# Strand, Helix and Loop: A Minibinder Against an F-Box Associated Domain

## The target surface

Near the start of the target chain, in a loop, sits a phenylalanine that gives a binder a broad, greasy, aromatic surface to pack against. The target is an F-box associated domain-containing protein from Caenorhabditis, and the binder is a minibinder of 63 residues. Every structure and every outcome below was computed, not measured, so whether any of these designs really binds is unknown.

Target sequence: MNMFPFAESDVIKILKSWTTESSIRTLSLTFDLAGSIEDFGAKMVEINARPVQEAAFLMKLHRRRRYVRSAWLLVQNNTGVEVLVTVGSYTHNGTHKDFLMRDEFELAPENR

Starting binder sequence: MPKYRLKTENGKEFEVIAAKPLSPSIEKDLIKILDLAPSRNESPVLVLEDKDGDSFFIIVRPV

The predicted pose of the binder on its target:
Amino acid sequence: MNMFPFAESDVIKILKSWTTESSIRTLSLTFDLAGSIEDFGAKMVEINARPVQEAAFLMKLHRRRRYVRSAWLLVQNNTGVEVLVTVGSYTHNGTHKDFLMRDEFELAPENR
Amino acid sequence: MPKYRLKTENGKEFEVIAAKPLSPSIEKDLIKILDLAPSRNESPVLVLEDKDGDSFFIIVRPV
């Protein structure tokens, strides 16, 4: 089965569109990172995402927290809905990254 | 598995196979995603959830 990733630019466009209007509260996909994770982070800041540290997704099963290293907070303009966005490694390809955006998360108190 | 033929605003058509029937809001948002992504001879896979916690595993094929 051929599972082709999105381009990084597609992901940025999707997130920008989400900030204006969307009912989506979780989005999971894979994409090709065009450069460094730092370069990706700069593009996230350009769309008004805020980098955060000490963040975790709230997992539905067993109410466990999944701590993440590279994360951004993104806020939807009209609704104030907040999502945490993270990028992780895809095990089968070095440039393919797992993308997760989700509205069930926790931030450390100093980042709230 | 429900199958849809979705047409984007730029005129591209996609066959979408979902694990369960798409809600109108998810269908609208999926169409926006497909319209934003460049034309590809590819079959991307998405997982989406809406505000009610309904999850949709979606396979997309260009027509």

That phenylalanine is the target's F6. In the starting design, binder residues A37, P44 and L46 packed on it. Strand 3 of the binder ran beside the target strand holding R25 to S28, joined to it by backbone hydrogen bonds from V47 and E49. The E49 side chain also formed salt bridges with the target's K60 and R102. Helix 1 of the binder covered the target's I14 and I24, and its K28 formed a salt bridge with the target's E21. The starting design was the first running best; each variant was built on the running best and replaced it only if it scored above it.

## Strand 3 and helix 1

The first variant carried one replacement in binder strand 3, L48S, and was predicted to be neutral, so the running best stayed. L48 had packed on the target's I24 and L27. S48 gave that up but hydrogen-bonded with R25 and T26, in a pose that shifted. The new polar contacts may have offset the lost greasy ones.

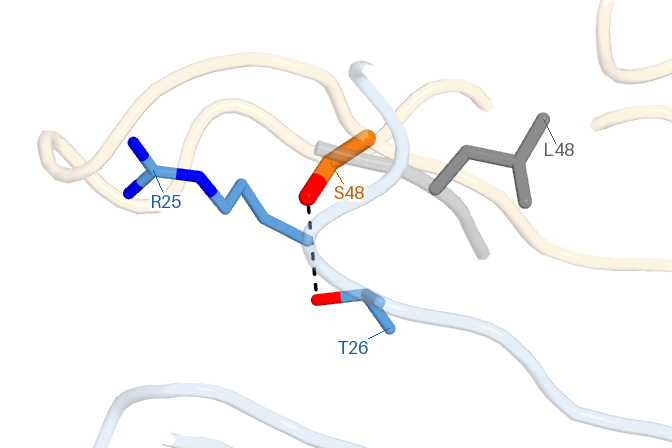
Close-up of L48S, with the old side chain in gray, the new one in orange and the target's R25 and T26 in blue; the old binder is laid onto the new pose. These views use one predicted model apiece and draw its polar contacts as dashes; the text counts only contacts that most of the models share.

Next came I26A in helix 1 with A37Q and S43A in the loops. This variant scored below the running best and was dropped. Before, A37 had packed on the target's F6, while I26 sat near S23 and I24, and S43 near N2 and M3. The model could not place the new side chains reliably, so the contacts cannot explain the result or separate the three replacements.

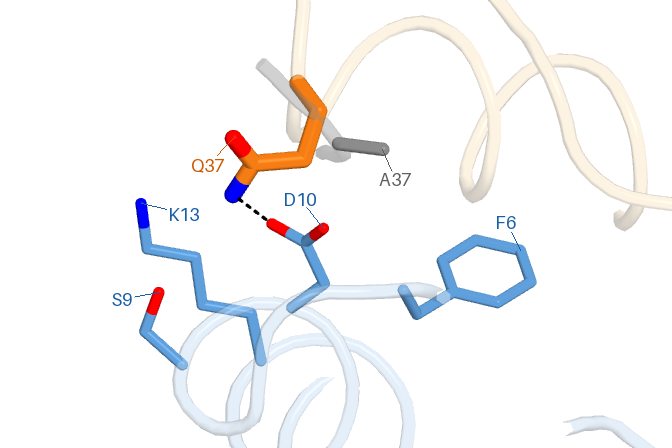
Close-up of A37Q with the target's F6, S9, D10 and K13.

L36H, alone on helix 1, had no clear predicted effect, and the running best was kept. L36 had packed on the target's K13 and I14; H36 kept both and added D10. Histidine is still large enough to cover this patch, which may be why little changed.

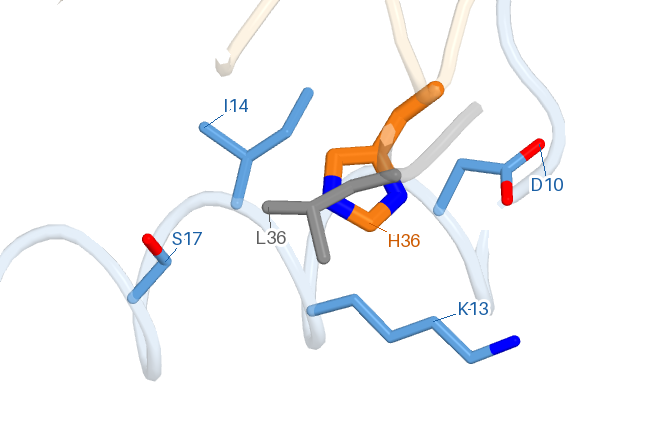
Close-up of L36H with the target's D10, K13, I14 and S17.

A variant with D29G and I33W on helix 1 and E49D on strand 3 was predicted to bind worse, and was not carried forward. W33 reached more of the target, adding W18, I24 and L27 to I14. G29, however, lost the hydrogen bonds D29 had made to S23, and D49 kept only its packing on T26, without the salt bridges to K60 and R102. Aspartate is shorter than glutamate, which may have cost those charge pairs, but the three effects cannot be separated.

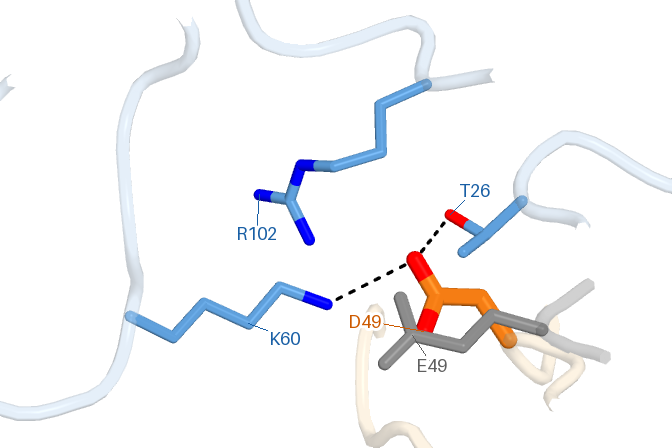
Close-up of E49D with the target's T26, K60 and R102.

## The helix start and the loops

S25N, at the start of helix 1, was paired with K51E, in the loop after strand 3. The predicted effect was negative, and the running best stood. N25 stayed near the target's S23, much as S25 had. K51 had packed on the target's R25, whereas E51 held no steady contact, despite a charge that should attract arginine. The contacts explain the drop only in part.

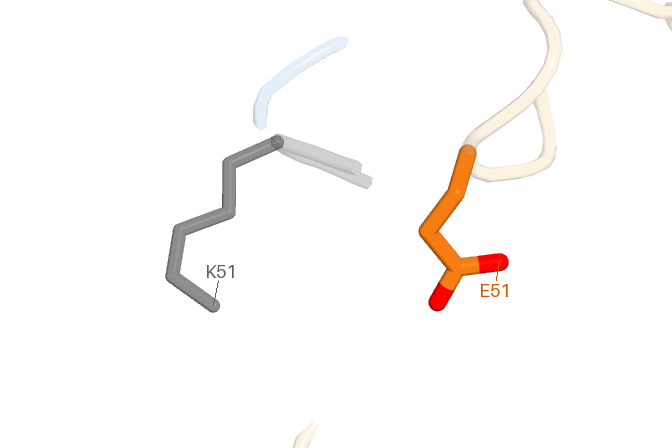
Close-up of K51E, with the old binder laid onto the new pose and no target residue close enough to be drawn.

R40V, in the loop after helix 1, was tried with D50Q, near the end of strand 3. Together they were predicted to be neutral and were not kept. V40 packed on the target's F6, which R40 had only approached, while Q50 lost D50's loose proximity to S23 and R25. Elsewhere the binder's P38 let go of D10. Small gains and losses may have cancelled.

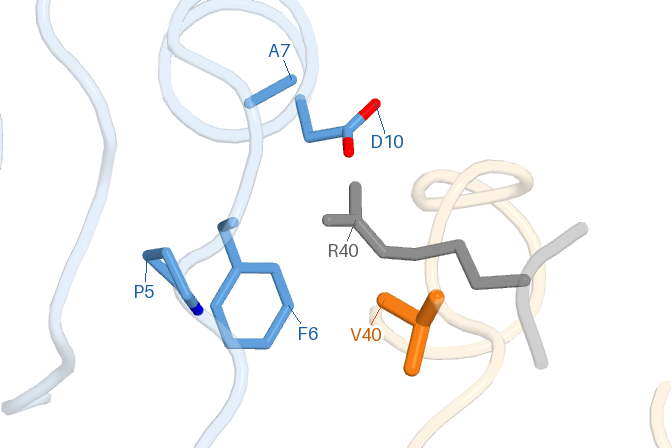
Close-up of R40V with the target's P5, F6, A7 and D10.

E42N, a single replacement in the loop leading into strand 3, scored above the running best and became the new one. E42 had packed on the target's F4; N42 packed on N2 instead. One contact was simply traded for another, so the benefit may have come from removing a charge beside a target loop, M1 to F6, whose side chains carry none.

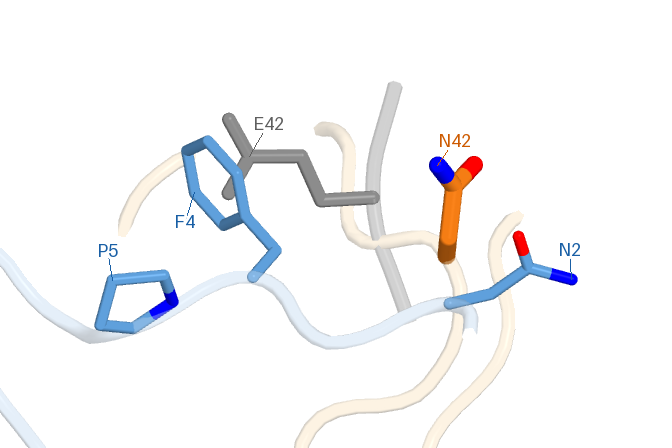
Close-up of E42N with the target's N2, F4 and P5.

With N42 in place, S43K in the same loop was combined with E49K on strand 3. This variant was predicted to bind worse, so N42 alone was retained. K43 lost the backbone hydrogen bond S43 had made with the target's N2. K49 kept its backbone bonds to R25 and T26 but exchanged the salt bridges with K60 and R102 for one with E104. Placing a positive charge near two others may have hurt, though S43K could share the blame.

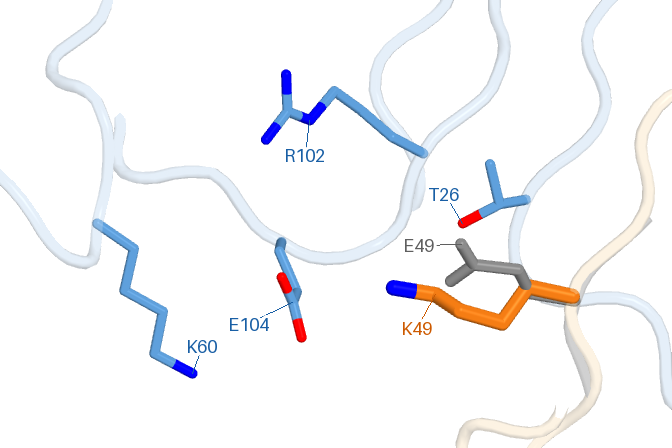
Close-up of E49K with the target's T26, K60, R102 and E104.

## Along the paired strands

L48H and K51R went in together, and the variant scored below the running best, which was left unchanged. H48 packed on the target's T26 rather than on I24 and L27, and R51 lost K51's contact with R25. The pose shifted too: binder L46 came off F6, and V47 lost its backbone hydrogen bond with S28. A bulky, more polar ring may suit the greasy I24 and L27 poorly, but K51R was not tested apart.

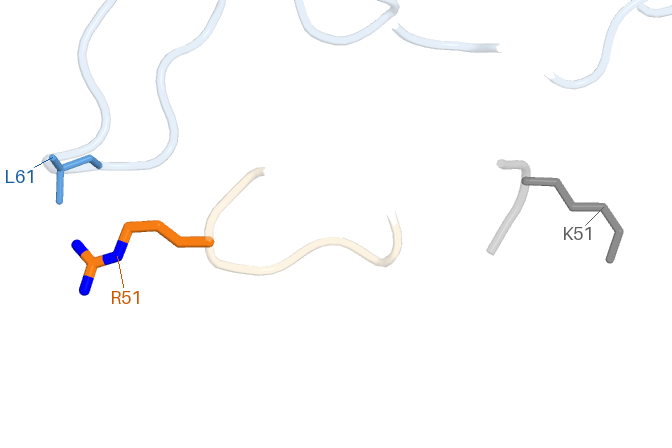
Close-up of K51R with the target's L61, the old binder laid onto the new pose.

Two neighbors on strand 3, L46M and V47S, were then replaced, and the pair was predicted to be deleterious, so neither was kept. M46 still packed on the target's F6. S47 held the backbone hydrogen bond with S28 but lost the side-chain packing there, perhaps because serine is smaller and more polar than valine.

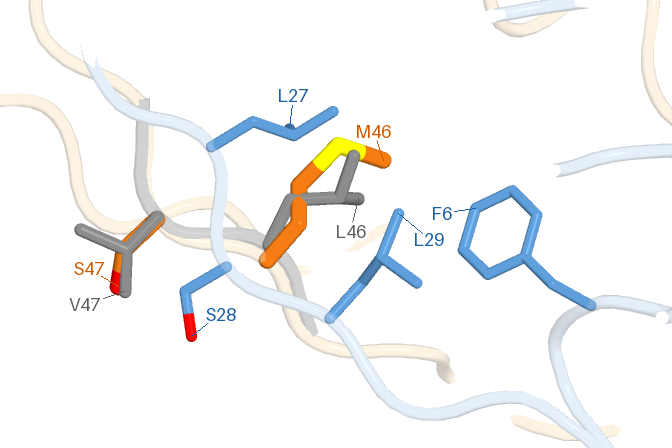
Close-up of L46M and V47S with the target's F6, L27, S28 and L29.

S43P and V47Y gave a variant that was predicted to bind better, and both were carried forward beside N42. P43 had no steady contact, and S43's backbone bond to the target's N2 was gone. Y47 kept the backbone bond to S28 and packed on both T26 and S28. The larger aromatic side chain offers a likely reason for the gain, but a share from P43 cannot be excluded.

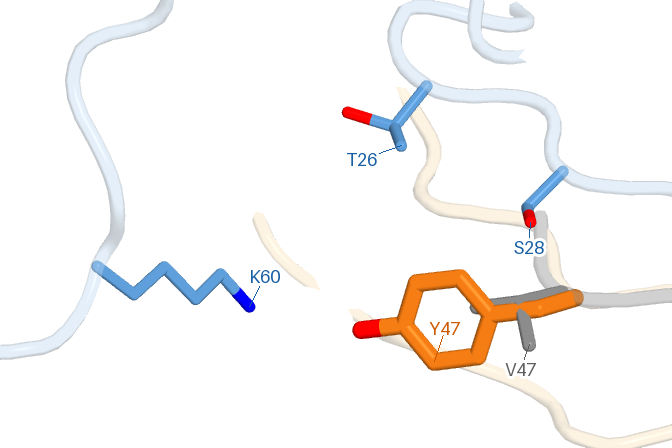
Close-up of V47Y with the target's T26, S28 and K60.

## The K60 and R102 corner

The next variant combined A37P, E49R and K51E, and scored far below the running best, which remained in place. P37 packed on the target's F6, and E51 formed a salt bridge with R25. R49, though, lost the salt bridges to K60 and R102, pairing with D103 instead, and the K28 to E21 salt bridge on helix 1 also disappeared. Arginine's positive charge beside K60 and R102 is a plausible culprit, not an isolated one.

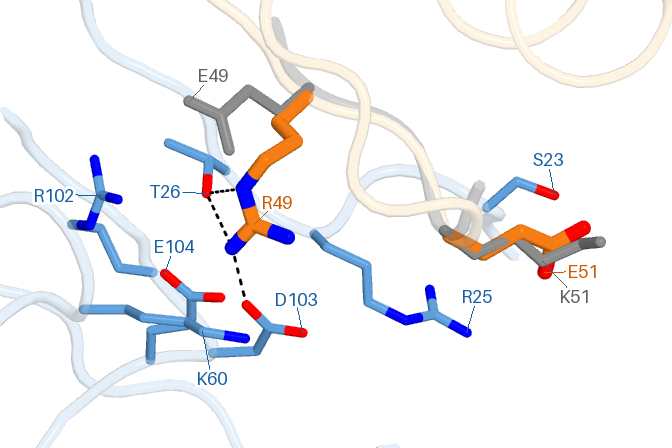
Close-up of E49R and K51E with the target's S23, R25, T26, K60, R102, D103 and E104.

L36Q, E49K and D50Y were tried together, with a strongly negative predicted effect, and were dropped. Q36 still packed on the target's K13 and I14, and Y50 gained packing on S23 and I24. K49 formed no salt bridge at all, and K28 again lost its pairing with E21. Like charges near K60 and R102 may have contributed, but the three replacements were never separated.

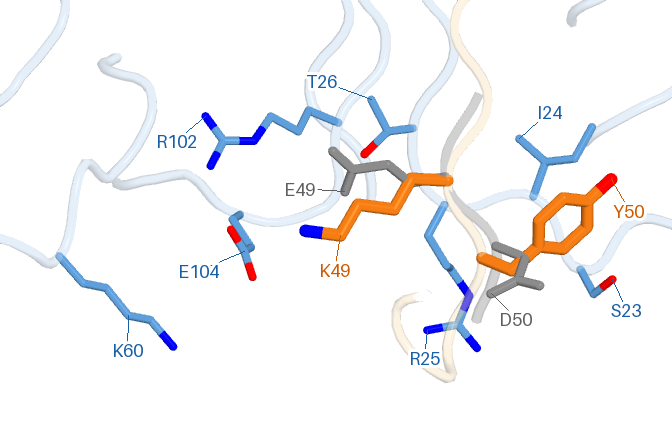
Close-up of E49K and D50Y with the target's S23, I24, R25, T26, K60, R102 and E104.

S25A, L46V and E49K made up another variant that was predicted to bind worse, leaving the running best as it was. A25 lost S25's hydrogen bond to the target's S23. V46 stayed on F6 but no longer reached L29, and K49 paired with E104 rather than K60 and R102. Two shortened side chains and a reversed charge could each have played a part.

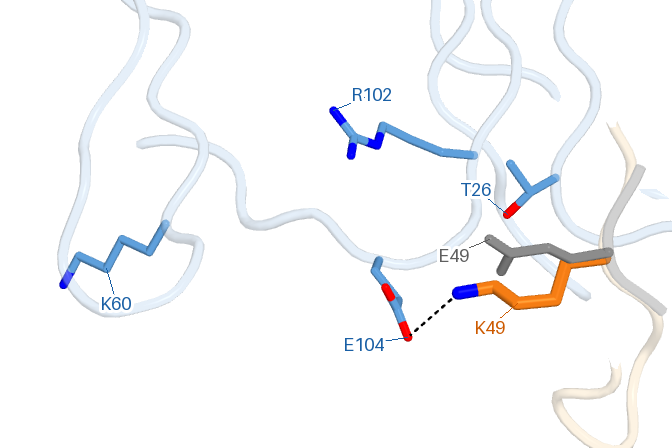
Close-up of E49K with the target's T26, K60, R102 and E104.

## The strand face and the N-terminal loop

Y47D, K51H and I59V came next, and this variant scored far below the running best, so Y47 stayed. D47 kept the backbone bond to the target's S28 but lost all the tyrosine's packing on T26 and S28. H51 lost K51's backbone bond to S23 and its packing on R25. Residue 59 had no steady contact before or after. A small charged side chain cannot replace tyrosine's broad surface, which may explain part of the fall.

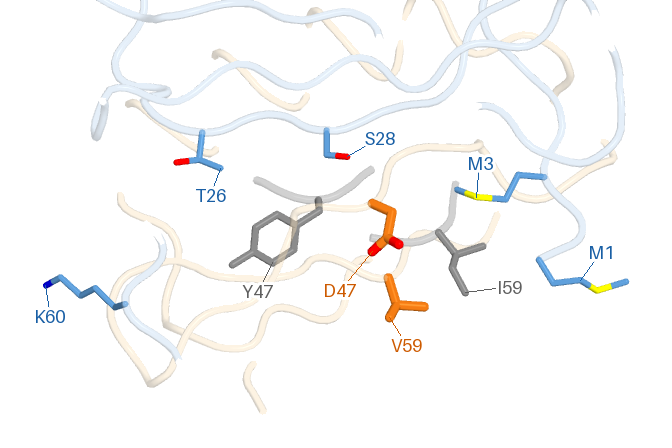
Close-up of Y47D and I59V with the target's M1, M3, T26, S28 and K60.

N42G, P44Q and V63L were then combined, and the variant was predicted to be beneficial; all three were carried forward. G42 stayed near the target's F4. Q44 packed on F4 as well as F6, and its side chain hydrogen-bonded to the backbone of P5. The neighboring P43 now packed on M1 and F4 and made a backbone hydrogen bond with F4. Residue 63 touched nothing steadily in either form. Q44's added polar contact may have helped, but its share is unproven.

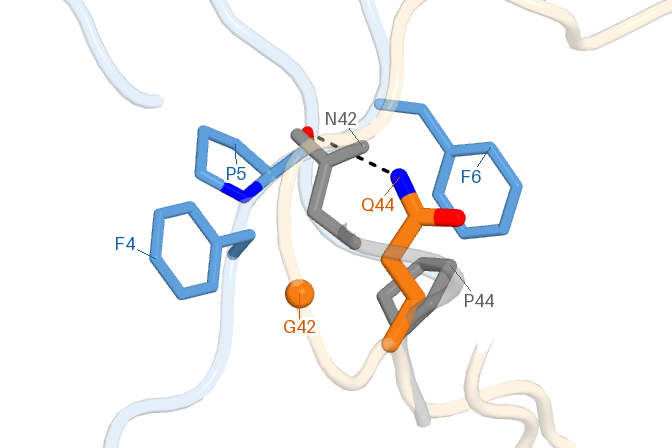
Close-up of P44Q and N42G with the target's F4, P5 and F6.

This last variant was the overall best, and it was predicted to bind far better than the starting design. It differed from the start by E42G, S43P, P44Q, V47Y and V63L.

Final binder sequence: MPKYRLKTENGKEFEVIAAKPLSPSIEKDLIKILDLAPSRNGPQVLYLEDKDGDSFFIIVRPL

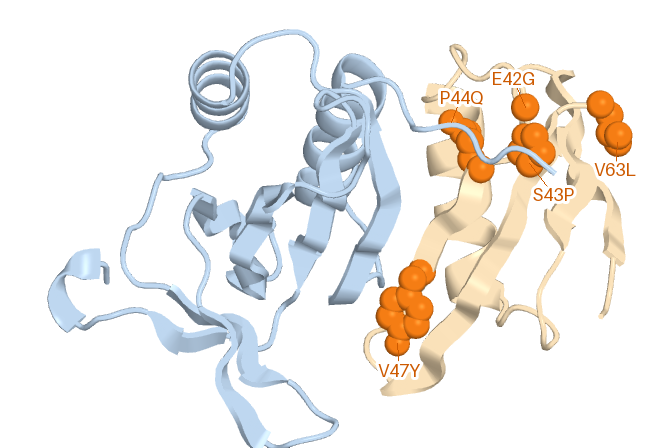
The whole final complex, with the target in pale blue, the binder in pale orange and the side chains that differ from the start as orange spheres.

## What this target wants from a binder

The predictions favored a strand that pairs with the target's R25 to S28 and carries a broad aromatic side chain at position 47. Tyrosine there appeared in a better variant, while serine and aspartate appeared in worse ones, always alongside other replacements. At position 49 they favored glutamate, which faces the target's K60 and R102. Every variant with aspartate, lysine or arginine there scored lower, though none tested that position alone.

Around the target's N-terminal loop, the predictions favored an uncharged residue at position 42, the one gain seen from a single replacement. Proline at 43 and glutamine at 44 also belonged to better variants, without proof of their separate worth. Leucine at 46 is the safer choice for covering F6, since methionine and valine came only with losses.

On helix 1, K28, D29 and K32 supplied polar contacts to E21 and S23 that seem worth keeping. Positions 36 and 48 tolerated some change, as L36H and L48S were each neutral alone. Lysine at 51 is also best left in place, because glutamate, arginine and histidine appeared only in worse variants. Above all, the predictions advise against placing positive charge opposite K60 and R102, or giving up side-chain packing on T26 and S28.